Scientist: The target is a bacterial cupin type-2 domain-containing protein: MPDLKPPALDPASLPVKKGSDYPEPFKADVAGRERRALGDALGLKNFGVNLTRLPPGNASSQRHWHHRQDEFVYIVEGEVVLVTDAGEQVLTAGMVAGFPAGTGDGHHLINRSDKDVIYFEIGDRSANDEVDYPDIDMLVRWIDGEEKFVHKDGTPYPGQE

The starting design is a 79-residue minibinder: SEDPFDALIRSPNVTPEQKELLRQLQKDPRDKAAYKRLYRLVKEQEKNPGEYPVFTDEDRAAIAQVIEELQRALSSDPF

Predicted starting complex, target first:
Amino acid sequence: MPDLKPPALDPASLPVKKGSDYPEPFKADVAGRERRALGDALGLKNFGVNLTRLPPGNASSQRHWHHRQDEFVYIVEGEVVLVTDAGEQVLTAGMVAGFPAGTGDGHHLINRSDKDVIYFEIGDRSANDEVDYPDIDMLVRWIDGEEKFVHKDGTPYPGQE
Amino acid sequence: SEDPFDALIRSPNVTPEQKELLRQLQKDPRDKAAYKRLYRLVKEQEKNPGEYPVFTDEDRAAIAQVIEELQRALSSDPF
């Protein structure tokens, strides 16, 4: 199998990050999520691109919205439920979703099927972003120049070194 | 049009330790420990104008650009 050279790569050659960096108890819903950081591996600086495998029963994330960063999703394979404030919609291969920054509309994907879902997720890397999680006691905020998970009262979750 | 890292490395108002951290971060913008230390040192200098040279407006603009670039590199993926 020939090795590809920059600016190309085969995603199969990249490590998989399983799960999330969320504080407990928020890890369980995403514990099986497998993410390959394509954008980082290719040296992209202004936006991230991930190739994500989402096993049955897993969510893409806790339901959230970004203050500054746009998000975009393209479904490669499978059937996934898009959850927003307006309700639920089923997305299948070839379908897309876009989440402009600042709307306040919390979103995520849930695999309620019995097969894996594969999707690209793209997010811009605008600085000083903040993330709100409508369903849980969590926010992402920049405190003293560091991005941290905090309670909605602003106090940090422990163990974020 | 000058690279803000290079501008700060040449600034007389930036300390030697800050310059070394800037050189490290030019090479590896995802070095979180170096970023944290640079951030603290810059904020300490801003808070103590009697103890440190005062940053010029050009220094402050370059600092803002460097911090923004490093925060982009260190940002978690949004999903």
């Amino acid at each position: 199998m020939p090795d590809l050279k920059p600016p190309a790569l085969d995603p199969a050659s990249l490590p998989v990050k399983k799960g999330s960096d969320y504080p407990e108890p928020f890890k369980a819903d995403v514990a099986g999520r497998e993410r390959r950081a394509l954008g980082d591996a290719l040296g992209l600086k202004n936006f991230g691109v991930n190739l994500t495998r989402l096993p049955p029963g897993n969510a893409s994330s806790q339901r959230h919205w970004h203050h500054r960063q746009d998000e975009f999703v393209y479904i490669v394979e499978g059937e996934v439920v898009l959850v927003t404030d307006a309700g639920e919609q089923v997305l299948t291969a070839g379908m897309v979703a876009g989440f402009p920054a600042g709307t306040g509309d919390g979103h995520h994907l849930i695999n309620r099927s019995d097969k894996d879902v594969i999707y690209f997720e793209i997010g811009d890397r605008s600085a000083n972003d903040e993330v709100d999680y409508p369903d849980i006691d969590m926010l992402v905020r920049w405190i003293d120049g560091e991005e941290k998970f905090v309670h909605k009262d602003g106090t940090p979750y422990p163990g974020q070194e | 049009s000058e690279d803000p890292f290079d501008a700060l490395i040449r600034s007389p108002n930036v300390t030697p330790e800050q310059k070394e951290l800037l050189r490290q971060l030019q090479k590896d913008p995802r070095d979180k420990a170096a970023y944290k230390r640079l951030y603290r040192l810059v904020k300490e200098q801003e808070k103590n104008p009697g103890e440190y040279p005062v940053f010029t407006d050009e220094d402050r603009a370059a600092i803002a650009q460097v911090i923004e670039e490093l925060q982009r590199a260190l940002s978690s993926d949004p999903f």

Where do they meet?

Colleague: Every structure and outcome here is predicted, not measured. The binder's third helix lies against target Asp144, Gly145 and Glu146, and its fourth against target Arg125, Ala127 and Trp142. Its tail reaches a pocket lined by target Arg35, His64, His66 and Glu71.

Scientist: Does the first round, Q24R, K36R and F79D, improve binding?

Colleague: Yes, a predicted improvement, and it becomes the template. At the binder's tip, Phe79 lay against target His64, Glu71 and Glu121; Asp79 stays by His64 and hydrogen-bonds to target Tyr22 and Tyr133, whose hydroxyls suit a carboxylate. On the third helix, Arg36 keeps lysine's salt bridge to target Glu146 and adds one to Glu161. Binder position 24 makes no lasting contact either way. No substitution can be credited alone.

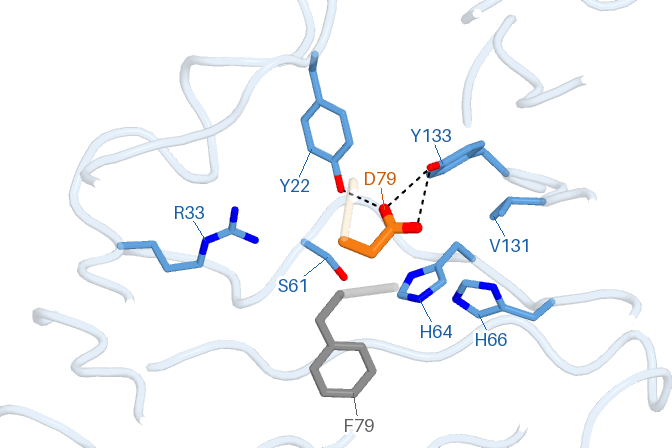
F79D near target Tyr22, His64 and Tyr133, with the old side chain gray, the new orange and target residues blue. These views use one predicted model apiece and draw its polar contacts as dashes; only those that persist from model to model count as bonds in the text.

Scientist: Is R30L favourable or unfavourable?

Colleague: Neither; it looks neutral in the prediction, so the template stays. Leucine in this binder loop gives up a salt bridge to target Asp40 but removes a positive charge near target Arg125. The effects may cancel.

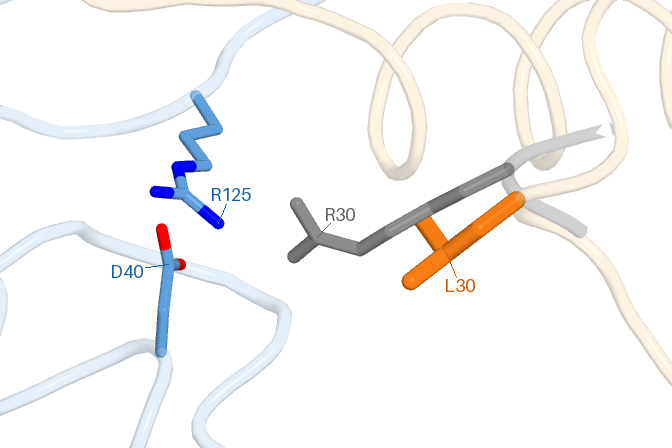
R30L near target Asp40 and Arg125.

Scientist: Do Y35F, R36E and D79W raise, lower or preserve binding?

Colleague: They lower predicted binding sharply. The old side chains bonded to target Gly145, Glu146 and the pocket tyrosines, respectively. The variant cannot be placed reliably, so there are no new contacts to interpret.

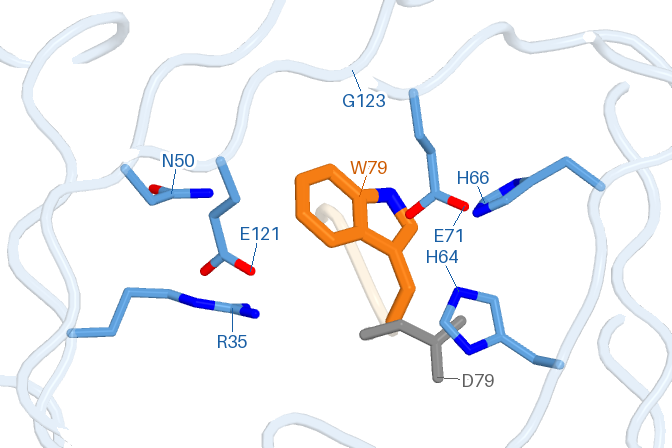
D79W near target Arg35, His64 and His66.

Scientist: Are R36F, R72N and D79N an improvement?

Colleague: No; predicted binding is neither better nor worse. The binder shifts, with Phe36 trading salt bridges for packing around target Leu14 and Pro15, and Asn72 losing its hold on target Arg125. Binder Asn79 still bonds to both pocket tyrosines, suggesting that size and hydrogen bonding matter more there than charge.

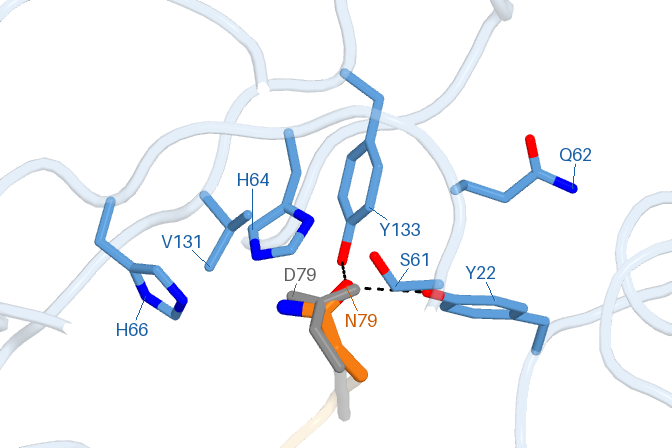
D79N near target Tyr22, His64 and Tyr133.

Scientist: Are R72Y, D77E and D79Q favourable or unfavourable?

Colleague: Unfavourable, as modelled. The binder moves: its Tyr72 stays on target Arg125, while its Glu77 swaps that salt-bridge partner for target Arg33 and Arg35, approaching the like-charged Asp21. Binder Gln79 loses the pocket tyrosines, a possible cost.

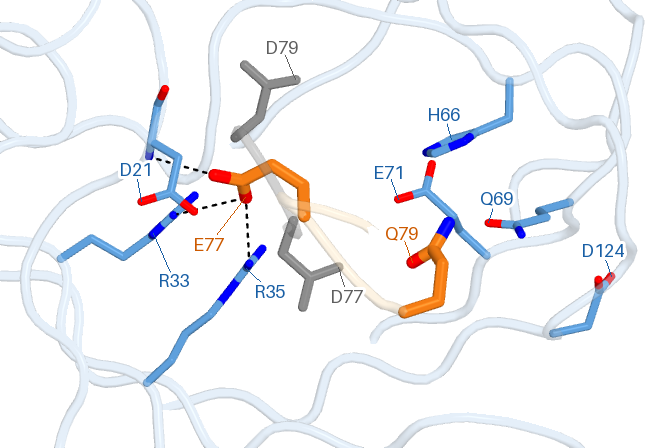
D79Q and D77E near target Asp21, Arg33 and Arg35, with the old binder laid onto the new pose.

Scientist: What do Y39R, P78I and D79F do to binding?

Colleague: They are predicted to lower it. Binder Arg39 bonds to the target backbone at Asp144 instead of Gly145, and binder Ile78 adds contact with target Val140. Binder Phe79 rests on the pocket histidines but cannot make aspartate's side-chain hydrogen bonds, which may outweigh the added packing.

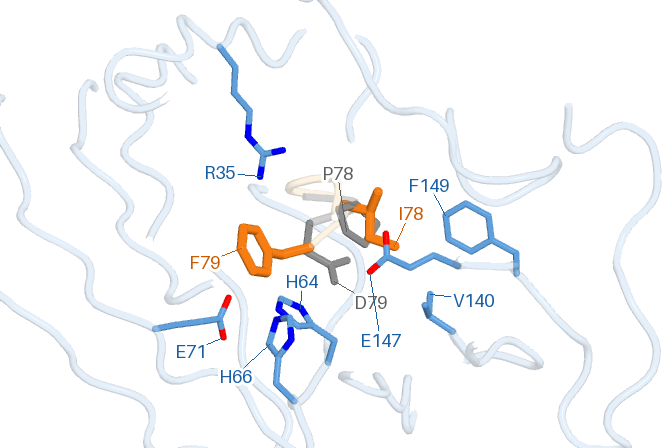
D79F and P78I near target His64, His66, Val140 and Phe149.

Scientist: Does R72K improve binding?

Colleague: No; it is predicted to be about the same. On the fourth helix, lysine exchanges arginine's contacts with target Arg125 for a hydrogen bond to target Asn46, apparently an even trade.

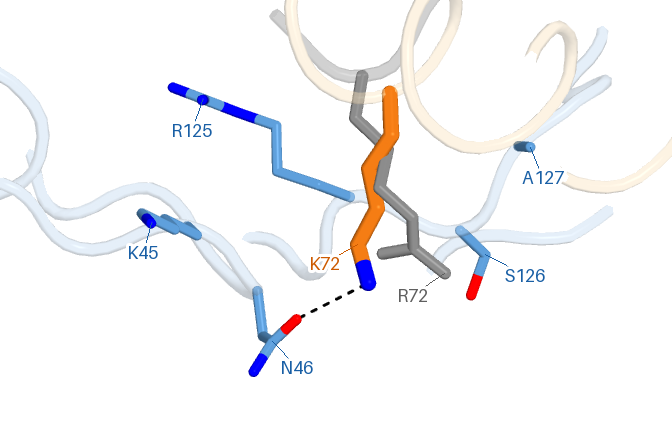
R72K near target Asn46 and Arg125.

Scientist: Is S75Y favourable or unfavourable?

Colleague: Strongly favourable in the prediction, and this becomes the template. Serine in the binder's tail only grazed target Arg125 and Glu147. Tyrosine lies against target Trp142, Glu146 and Glu147 and hydrogen-bonds to Glu146, so its ring probably covers surface that serine left open. Binder Gln71 also gains a bond to the backbone of target Gly145.

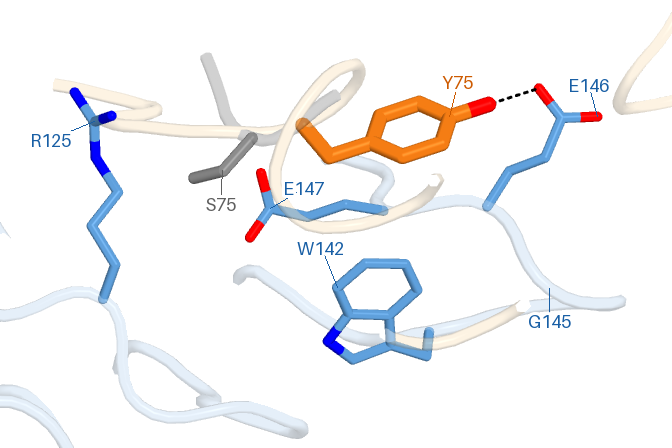
S75Y near target Trp142, Glu146 and Glu147.

Scientist: Does S76A raise, lower or preserve binding?

Colleague: It preserves predicted binding, and the template keeps serine. Either tail residue rests against target Arg125, so the hydroxyl seems dispensable.

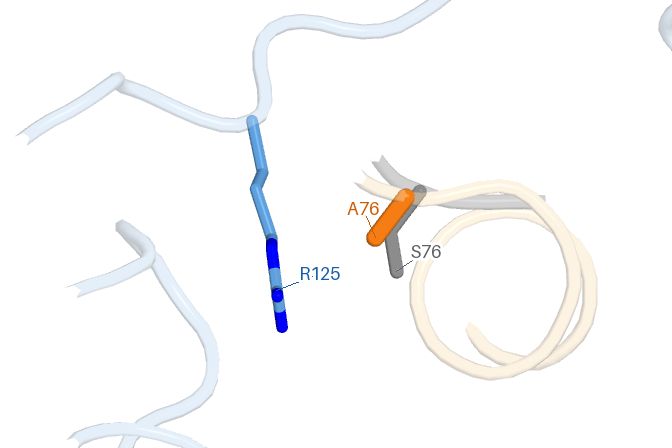
S76A beside target Arg125.

Scientist: Is E68A an improvement?

Colleague: No; computed binding is neither better nor worse. Alanine on the fourth helix loses glutamate's contact with target Ala127, which apparently contributes little.

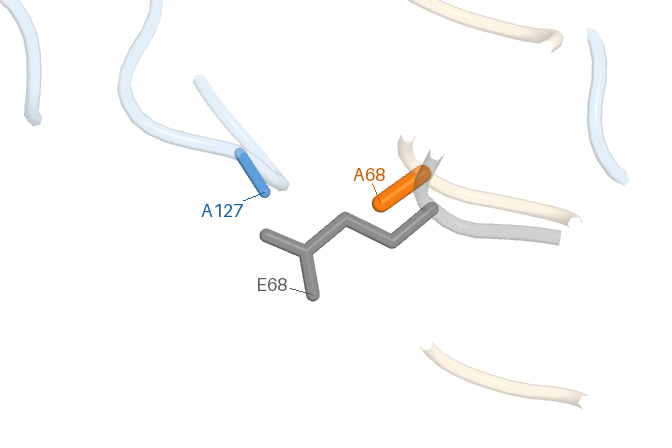
E68A beside target Ala127.

Scientist: Is a round of R72Q, D77V and D79R favourable or unfavourable?

Colleague: Very unfavourable, as predicted. Binder Gln72 stays on target Arg125, but valine forfeits aspartate's salt bridge to target Arg35 and hydrogen bond to Asn50. Binder Arg79 merely brushes the pocket where aspartate was anchored. Loosening both tail positions plausibly explains the drop.

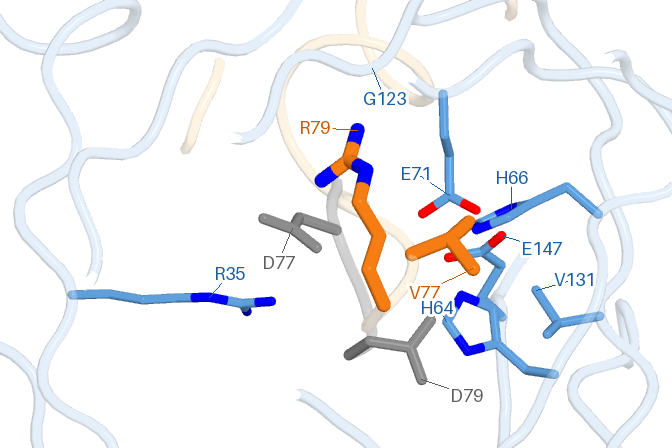
D79R and D77V near target Arg35, His64 and His66.

Scientist: How do Y39F, S76D and D79Q affect binding?

Colleague: They greatly lower it in the model. Binder Phe39 loses the hydrogen bond to target Gly145, and binder Asp76 sits near the like-charged target Asp21. Binder Gln79 keeps bonds to target His64 and Tyr133 but not Tyr22, while binder Tyr75 leaves target Trp142. Any of these could contribute.

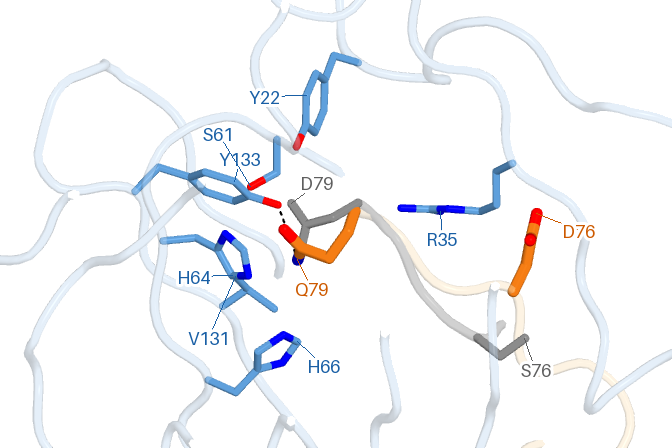
D79Q and S76D near target Tyr22, His64 and Tyr133.

Scientist: Do R36N, Y75A and D79R improve binding?

Colleague: No, a large predicted regression. The binder shifts, its Asn36 lacks arginine's salt bridges, and its Ala75 hardly reaches the surface tyrosine covered. Binder Arg79 pairs with target Glu71 but gives up the pocket tyrosines; that new salt bridge seems insufficient compensation.

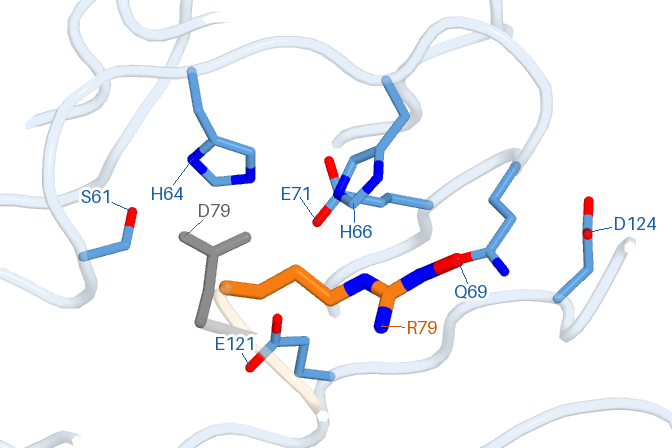
D79R near target His64, Gln69 and Glu71.

Scientist: Is D77E alone favourable or unfavourable?

Colleague: Neither; the prediction looks neutral. The longer acid keeps the hydrogen bond to target Asn50 and moves its salt bridge from target Arg35 to Arg125, so either arginine appears to serve.

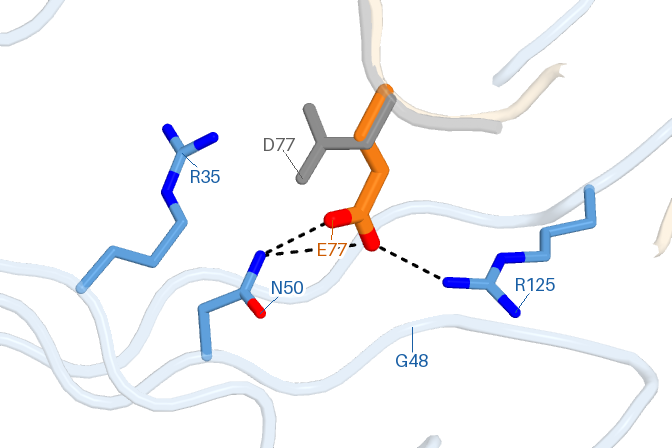
D77E near target Arg35, Asn50 and Arg125.

Scientist: Does Y35F alone raise, lower or preserve binding?

Colleague: It lowers predicted binding. Without the hydroxyl, this third-helix residue cannot hydrogen-bond to the backbone of target Gly145 and scarcely meets it. Binder Tyr39 loses its bond there too, suggesting that the hydroxyl helps seat the helix.

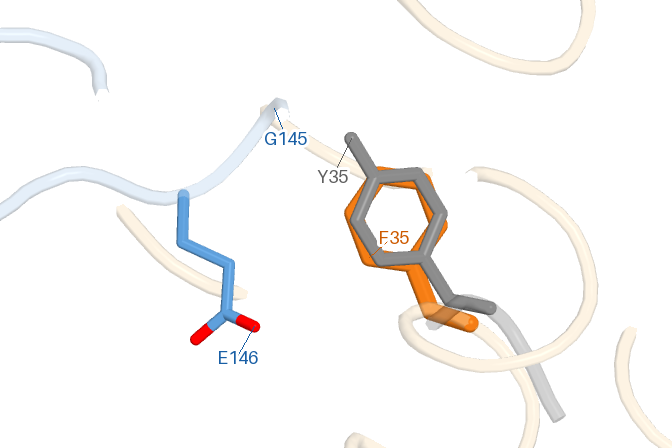
Y35F near target Gly145 and Glu146.

Scientist: Is R36E alone an improvement?

Colleague: No, a severe predicted regression. Arginine paired with target Glu146 and Glu161, which would probably repel a glutamate. That is an inference, since no dependable bound arrangement emerges.

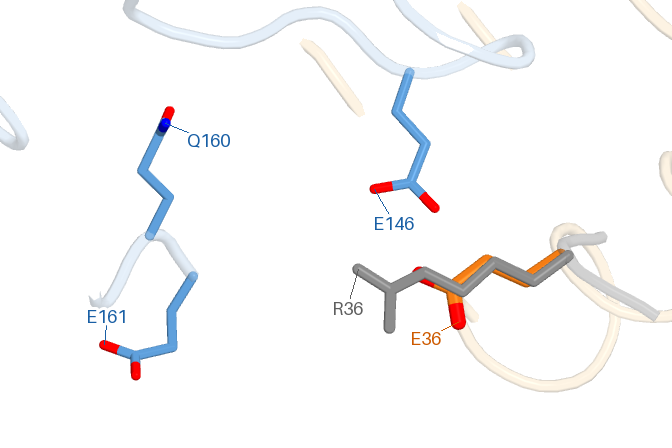
R36E near target Glu146 and Glu161.

Scientist: Is E68Q favourable or unfavourable?

Colleague: Neither; it is modelled as neutral. Glutamine touches target Ala127 as glutamate did, so the charge seems unimportant.

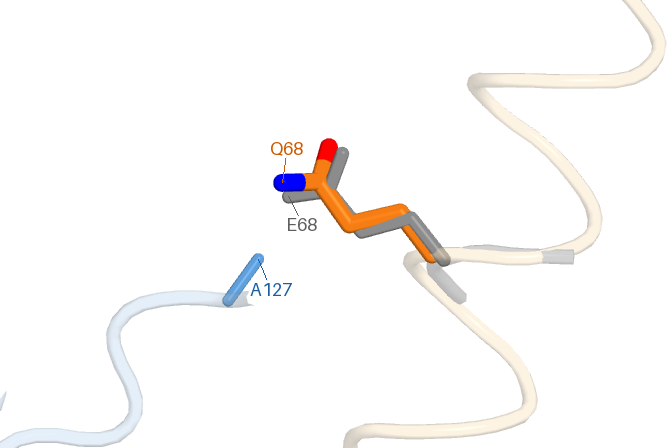
E68Q beside target Ala127.

Scientist: Which design comes out best overall?

Colleague: The template carrying Q24R, K36R, F79D and S75Y, predicted to bind far better than the start: SEDPFDALIRSPNVTPEQKELLRRLQKDPRDKAAYRRLYRLVKEQEKNPGEYPVFTDEDRAAIAQVIEELQRALYSDPD

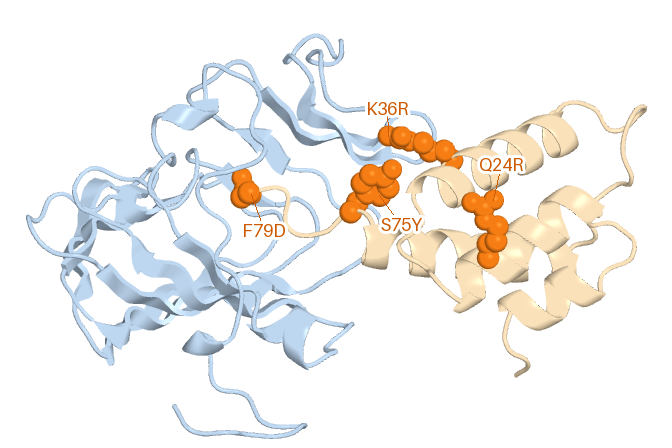
The final complex, with the target pale blue, the binder pale orange and side chains that differ from the start as orange spheres.

Scientist: What does this target want from a binder?

Colleague: In the binder's tail, the predictions favour tyrosine at 75, against target Trp142 and Glu146, and a short hydrogen-bonding residue at 79, reaching target Tyr22 and Tyr133. Aspartate fits there, and asparagine appears tolerated. Either acid serves at binder position 77. On the third helix, they favour Tyr35, with its hydroxyl on the target backbone, and Arg36 facing the target's glutamates, although a shifted variant with Phe36 holds level. Binder positions 30, 68, 72 and 76 tolerate the single substitutions tried.

The predictions argue against an acid at binder position 36 or removing the hydroxyl at 35. They also lean against long or bulky residues at 79, though those appear only alongside other substitutions.